A tryptophan on a β-strand is the only aromatic residue at this site on an mRNA interferase from Streptosporangiaceae. The binder is a nanobody, and both chains are numbered sequentially, without an antibody numbering scheme.

Target: MRVLQGEIWLTEFGQDVGNERSGRRPVLIISNDNFNDTIPGLTIVAPMTSRSRGWMSHVKVEPAATGLDRVSWIMTEQVRAVSRRRFMTQIGTASKETVAEVTDLMRKLL

Starting nanobody: DVQLQASGGGSVQAGGSLRLSCVASQNVFSNNSAGWYRQVPGSQRERVALILRGGINYAGSVEGRFTISRDNAKNSIYLQMNNLKPEDSAVYYCRAAWDKDYWGQGTQVTVSS

The predicted pose of the binder on its target:
Amino acid sequence: MRVLQGEIWLTEFGQDVGNERSGRRPVLIISNDNFNDTIPGLTIVAPMTSRSRGWMSHVKVEPAATGLDRVSWIMTEQVRAVSRRRFMTQIGTASKETVAEVTDLMRKLL
Amino acid sequence: DVQLQASGGGSVQAGGSLRLSCVASQNVFSNNSAGWYRQVPGSQRERVALILRGGINYAGSVEGRFTISRDNAKNSIYLQMNNLKPEDSAVYYCRAAWDKDYWGQGTQVTVSS
């Protein structure tokens, strides 16, 4: 299964661990296309939530910027590698500019 | 810079059809996500139909009545709207998500009872 940076996929997560959320959740693909095409089985993502928490690490995105049905927050502090087998269906896409905002914020956390 | 030009809107009675077109000044629709949104005054733009690399996605309220398509040779996407209802009345905008978000200027669709 091929995925590209900036795509938003509905993704199946396992059981909750700490503040991680379980169940089906949108994720933004943040690993670049070369990584996604060459590294077997893994993709780096940022999960998204529809709940506003006011955290500095969250990037707010309007439905118009994603193709989703409602305002969402990209949770950069919950960046993770996931198996591509967890991806269910593509539900949206963010522009490169939006991806850059997310990765810039992630750099500030590292 | 990329410009998107939306056209094909107009007035039609309920049950009628319209076909919207969106032409891009550059090849932004090939291999990129594109779609149609609509907006009524006082509301946010809402998704109508998307062409995604992973498939075509429709809002539930239009599924079975609207069809999105793409013609890469003409740098265009289209929205065929059949069995139109008054609640479909809105300004329709096309979008391309590429290096940044590009939007058309909108085309008004008005469906009368």

Binding was never measured: every structure and effect here comes from prediction. Each candidate mutates the nanobody and is compared with the baseline, the best design so far. Mutations carry forward only when a candidate becomes the baseline.

## Candidate 1: CDR1

What does S33→A do?

Result: Predicted binding is essentially unchanged. Serine hydrogen-bonds to target T93 and rests against it. Alanine keeps only the packing, suggesting that the hydroxyl is dispensable.

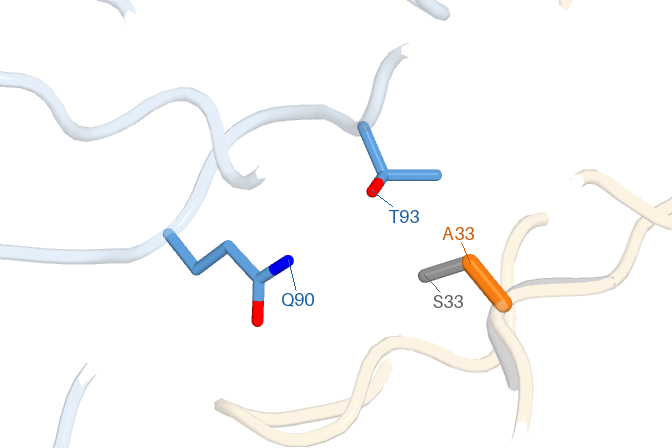
S33→A beside target Q90 and T93, with the old side chain gray, the new one orange and target residues blue. The close-ups each come from a single predicted structure, whose polar contacts are dashed; the description keeps to bonds found in a majority of the models.

## Candidate 2: Two loops

How does L52→I/R95→Y fare?

Result: The modelled interaction gets weaker. Leucine lies across target Q90, I91 and G92, whereas isoleucine misses I91. Tyrosine keeps arginine's hydrogen bonds to the backbone of target A64 and A65 but loses the one to T93. Either mutation could be responsible.

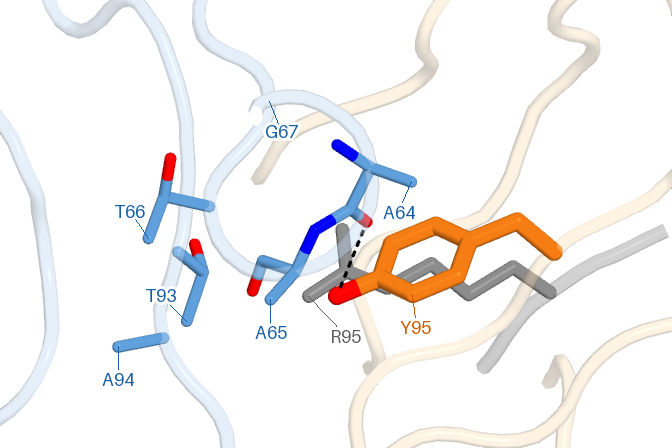
R95→Y with target A64 to G67, T93 and A94.

## Candidate 3: Glycine and arginine

What follows from G54→L/R95→K?

Result: The pair is predicted to be tolerated. In CDR2, leucine meets target W9, but glycine's backbone hydrogen bond to target Q90 disappears. In CDR3, lysine bonds only to the backbone of target A64. Gains and losses may cancel.

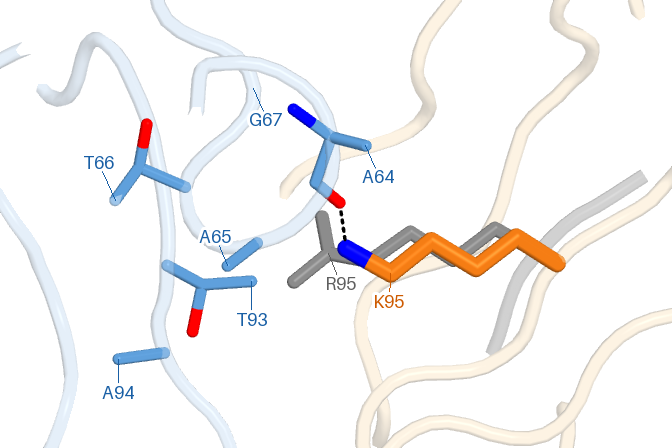
R95→K with target A64 to G67, T93 and A94.

## Candidate 4: The CDR2 arginine

What is the effect of R53→T?

Result: Predicted binding is greatly reduced. Arginine forms a salt bridge with target E7, leans on L4 and hydrogen-bonds to the backbone of R2, while its own backbone bonds to Q90. Threonine manages only a hydrogen bond to E7, probably lacking both the reach and the charge.

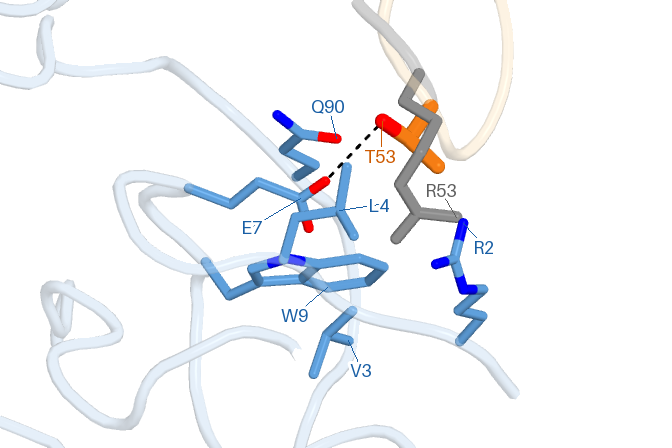
R53→T among target R2, L4, E7 and Q90.

## Candidate 5: The CDR3 tryptophan

What happens with W98→D?

Result: The modelled interaction gets stronger, and this becomes the baseline. Both residues make the same backbone-to-backbone hydrogen bond with target K96, so the contacts do not explain the gain. A negative charge near that lysine may help, although no salt bridge appears.

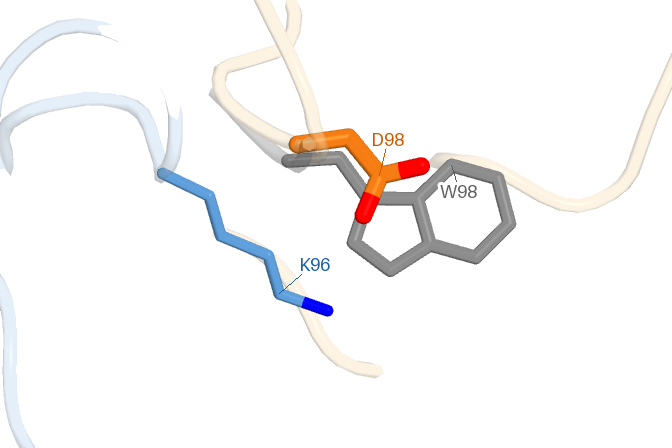
W98→D beside target K96.

## Candidate 6: Position 95

How does R95→M compare?

Result: This is a poorer predicted binder. Arginine donates hydrogen bonds to the backbone of target A64, A65 and T93. Methionine's side chain has no donor and only grazes A64, which plausibly accounts for the decline.

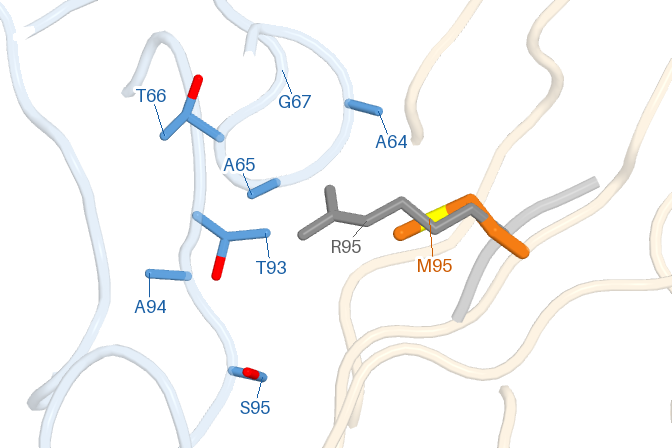
R95→M with target A64 to G67 and T93 to S95.

## Candidate 7: The CDR3 alanine

What does A97→Q bring?

Result: The predicted effect is strongly negative. Alanine scarcely reaches target T93 and S95, while glutamine bonds to the backbone of A65 and T93. However, binder R95 loses its bond to T93, and binder D98 its bond to K96. The longer side chain seems to displace its neighbours.

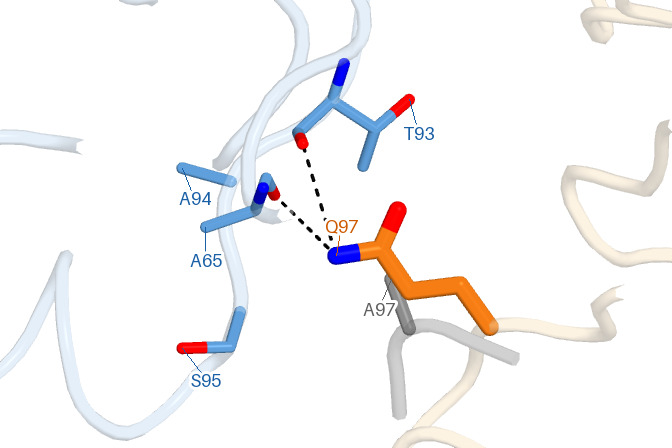
Target A65, T93, A94 and S95 around A97→Q.

## Candidate 8: The CDR2 leucine

What comes of L52→N?

Result: The mutation is predicted to be very damaging. Leucine's packing along target Q90 to G92 gives way to hydrogen bonds with E7 and Q90. The nanobody shifts, and its R53 loses the bond to target R2. Polar contacts appear to be a poor substitute for a hydrophobic fit here.

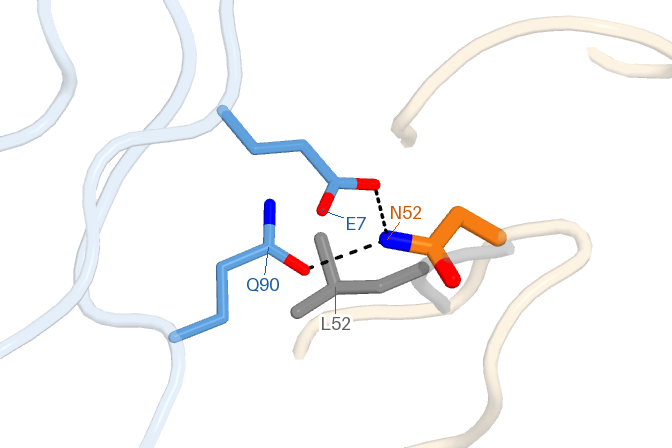
L52→N near target E7 and Q90, with the old binder laid onto the new pose.

## Candidate 9: Neighbours in CDR2

How does L52→Q/R53→M turn out?

Result: Predicted binding falls sharply. The model cannot place this nanobody reliably, so its contacts are unknown. It removes both the leucine covering the target strand and the charge paired with target E7, and their shares cannot be separated.

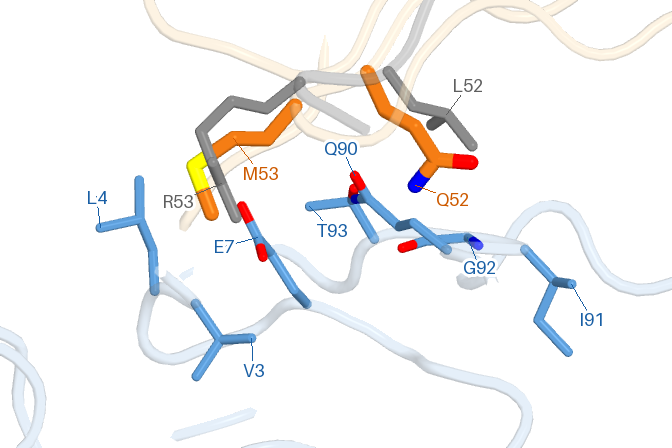
L52→Q/R53→M laid onto the earlier pose, near target L4, E7 and Q90 to T93.

## Candidate 10: A ring at 52

What does L52→H change?

Result: The modelled interaction gets much weaker. Histidine touches and hydrogen-bonds to target Q90 but gives up leucine's contacts with I91 and G92. As with asparagine, covering less of the strand is the likely cost.

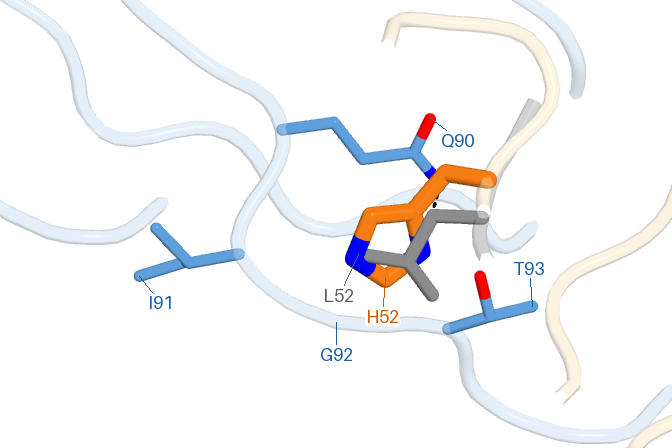
L52→H beside target Q90 to T93.

## Candidate 11: Acid to amide

Does D99→N make a difference?

Result: Predicted binding stays about level. This CDR3 residue holds target E97 backbone to backbone, and asparagine does the same, so the charge seems unimportant.

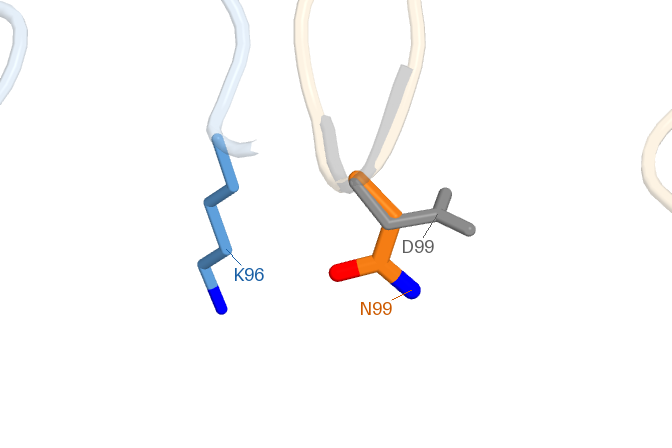
D99→N near target K96.

## Candidate 12: Late in CDR3

What is the outcome of D101→Y?

Result: This is a far poorer predicted binder. Aspartate only skims target A64, A65, S95 and T98. Tyrosine presses against A65, A94 and S95 and adds hydrogen bonds to the target backbone, but binder R95 and S33 lose their bonds to target T93. The ring may crowd the existing arrangement.

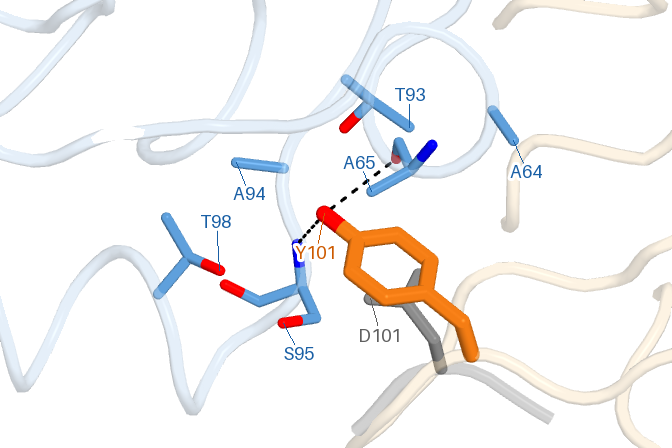
D101→Y among target A64, A65, T93 to S95 and T98.

## Candidate 13: Methionine at 101

And D101→M?

Result: Predicted binding is reduced. Methionine settles against target A65, while binder R95 loses its packing and hydrogen bond there. Both replacements at 101 add bulk, remove a charge and disturb R95, so size or charge could be the cause.

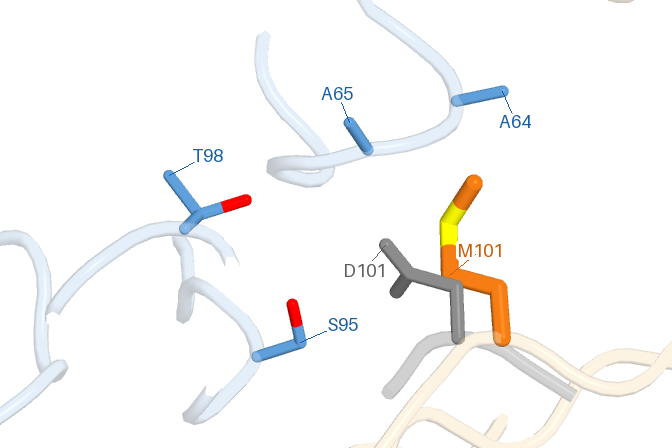
D101→M with target A64, A65, S95 and T98.

## Candidate 14: The CDR2 glycine

How does G54→T perform?

Result: The mutation is predicted to be advantageous and joins W98→D in the baseline. Threonine keeps glycine's backbone bond to target Q90, adds a side-chain hydrogen bond to it, and nestles against W9 and Q90. Binder R53 loses its own backbone bond to Q90. Unlike the earlier leucine, threonine offers a hydroxyl as well as a methyl group, which probably suits this partly polar spot.

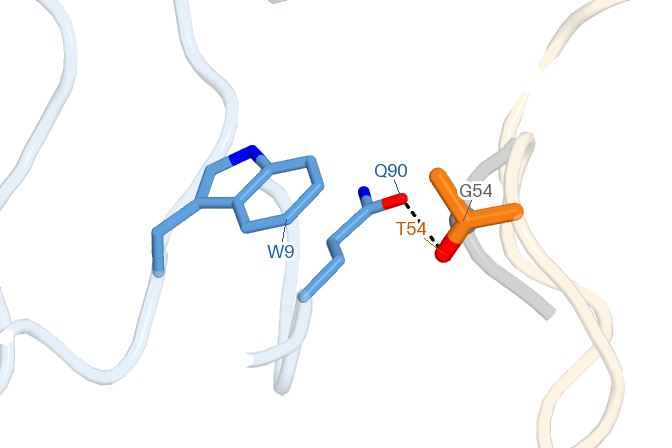
G54→T beside target W9 and Q90.

## Candidate 15: A CDR3 pair

What does R95→K/A97→V do?

Result: Predicted binding is improved, and both mutations enter the baseline. Lysine retains only the bond to the backbone of target A64, while valine turns alanine's faint contact with target S95 into packing. Compact valine may fill the space without the disruption glutamine caused, but neither mutation is tested alone.

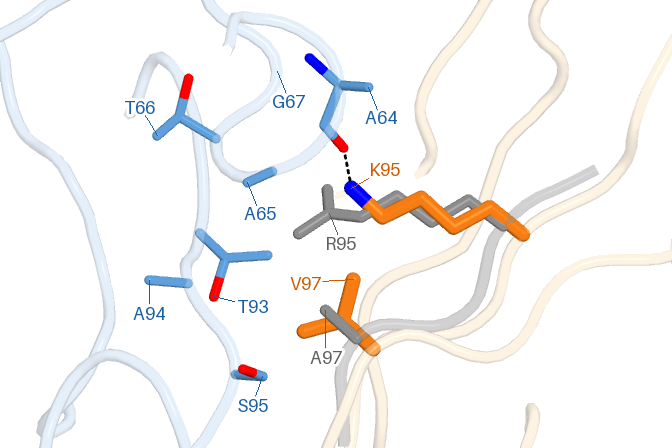
R95→K/A97→V with target A64 to G67 and T93 to S95.

## Candidate 16: A longer acid

What effect does D99→E have?

Result: The predicted effect is neutral. Glutamate keeps the backbone bond to target E97, and both it and binder D98 now form salt bridges with target K96. Such pairs may add little if they remain exposed to water.

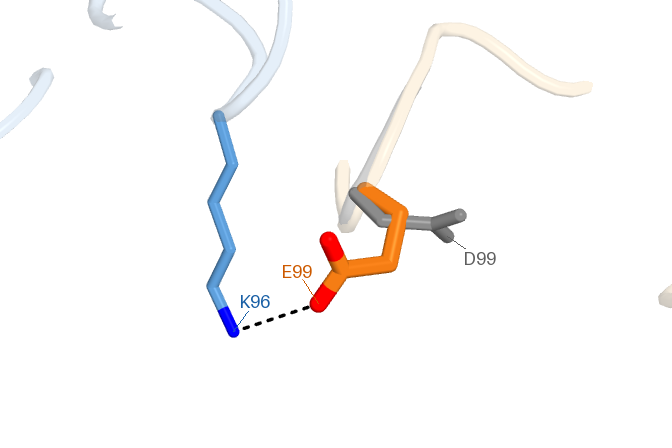
D99→E beside target K96.

## Candidate 17: The flanks of CDR2

Where does L50→M/N57→S lead?

Result: The modelled interaction is about as strong as before. Leucine touches target G67 and asparagine brushes target I91, but neither replacement keeps a lasting contact. Binder Y37 gains a bond to the G67 backbone, which may compensate.

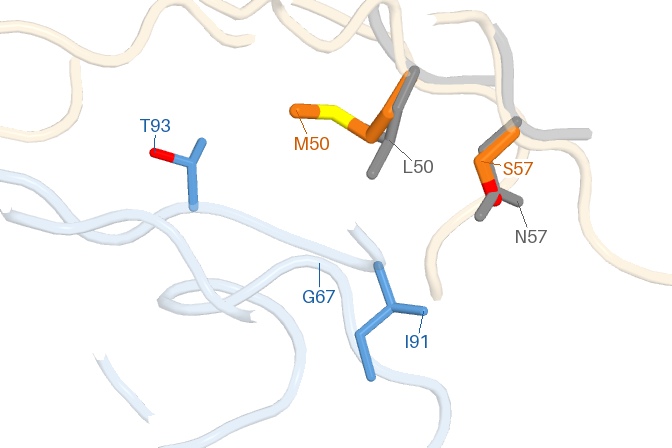
L50→M/N57→S near target G67, I91 and T93.

## Candidate 18: Positions 52 and 53

How does L52→I/R53→H fare?

Result: The predicted effect is strongly negative, and no trustworthy binding arrangement emerges. Isoleucine reshapes the side chain facing target Q90 to G92, while histidine, shorter than arginine and mostly neutral, is unlikely to replace the salt bridge to target E7. Both may contribute.

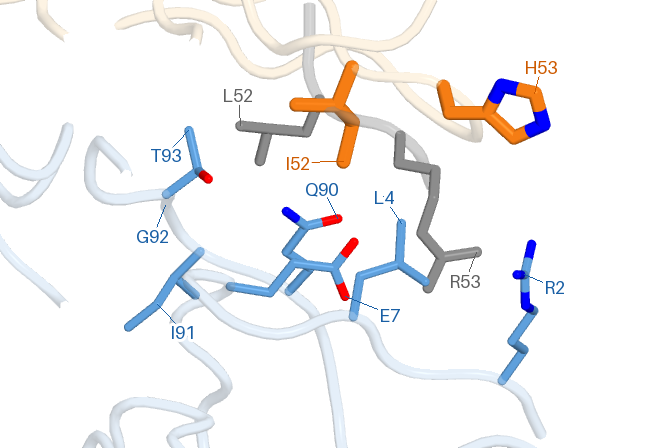
L52→I/R53→H laid onto the earlier pose, near target R2, L4, E7 and Q90 to T93.

## The best design

Candidate 15, carrying G54→T/R95→K/A97→V/W98→D, is the best overall. It is a far better predicted binder than the starting nanobody, with a confidently modelled interface.

Final sequence: DVQLQASGGGSVQAGGSLRLSCVASQNVFSNNSAGWYRQVPGSQRERVALILRTGINYAGSVEGRFTISRDNAKNSIYLQMNNLKPEDSAVYYCKAVDDKDYWGQGTQVTVSS

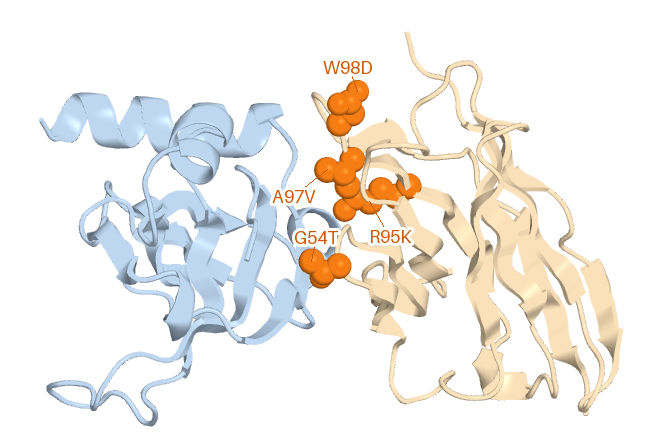
The final complex, with the target pale blue, the binder pale orange and side chains that differ from the start as orange spheres.

## What this target wants

The predictions favor an interface anchored by CDR2: hydrophobic leucine at 52 across target Q90 to G92, long, positive arginine at 53 reaching target E7 and R2, and threonine at 54 against target W9 and Q90.

In CDR3, they favor a positive hydrogen-bond donor at 95 facing the backbone of target A64, with lysine there and compact valine at 97 doing best as a pair. Aspartate is preferred to tryptophan at 98 and is best retained at 101. Positions 98 and 99 hold target K96 and E97 through the backbone, and the tested changes at 33, 99, and 50 with 57 matter little.

The predictions argue against polar residues at 52, replacing the arginine at 53, methionine at 95, glutamine at 97 and bulky neutral residues at 101. New contacts tend not to pay when they disrupt those of their neighbours.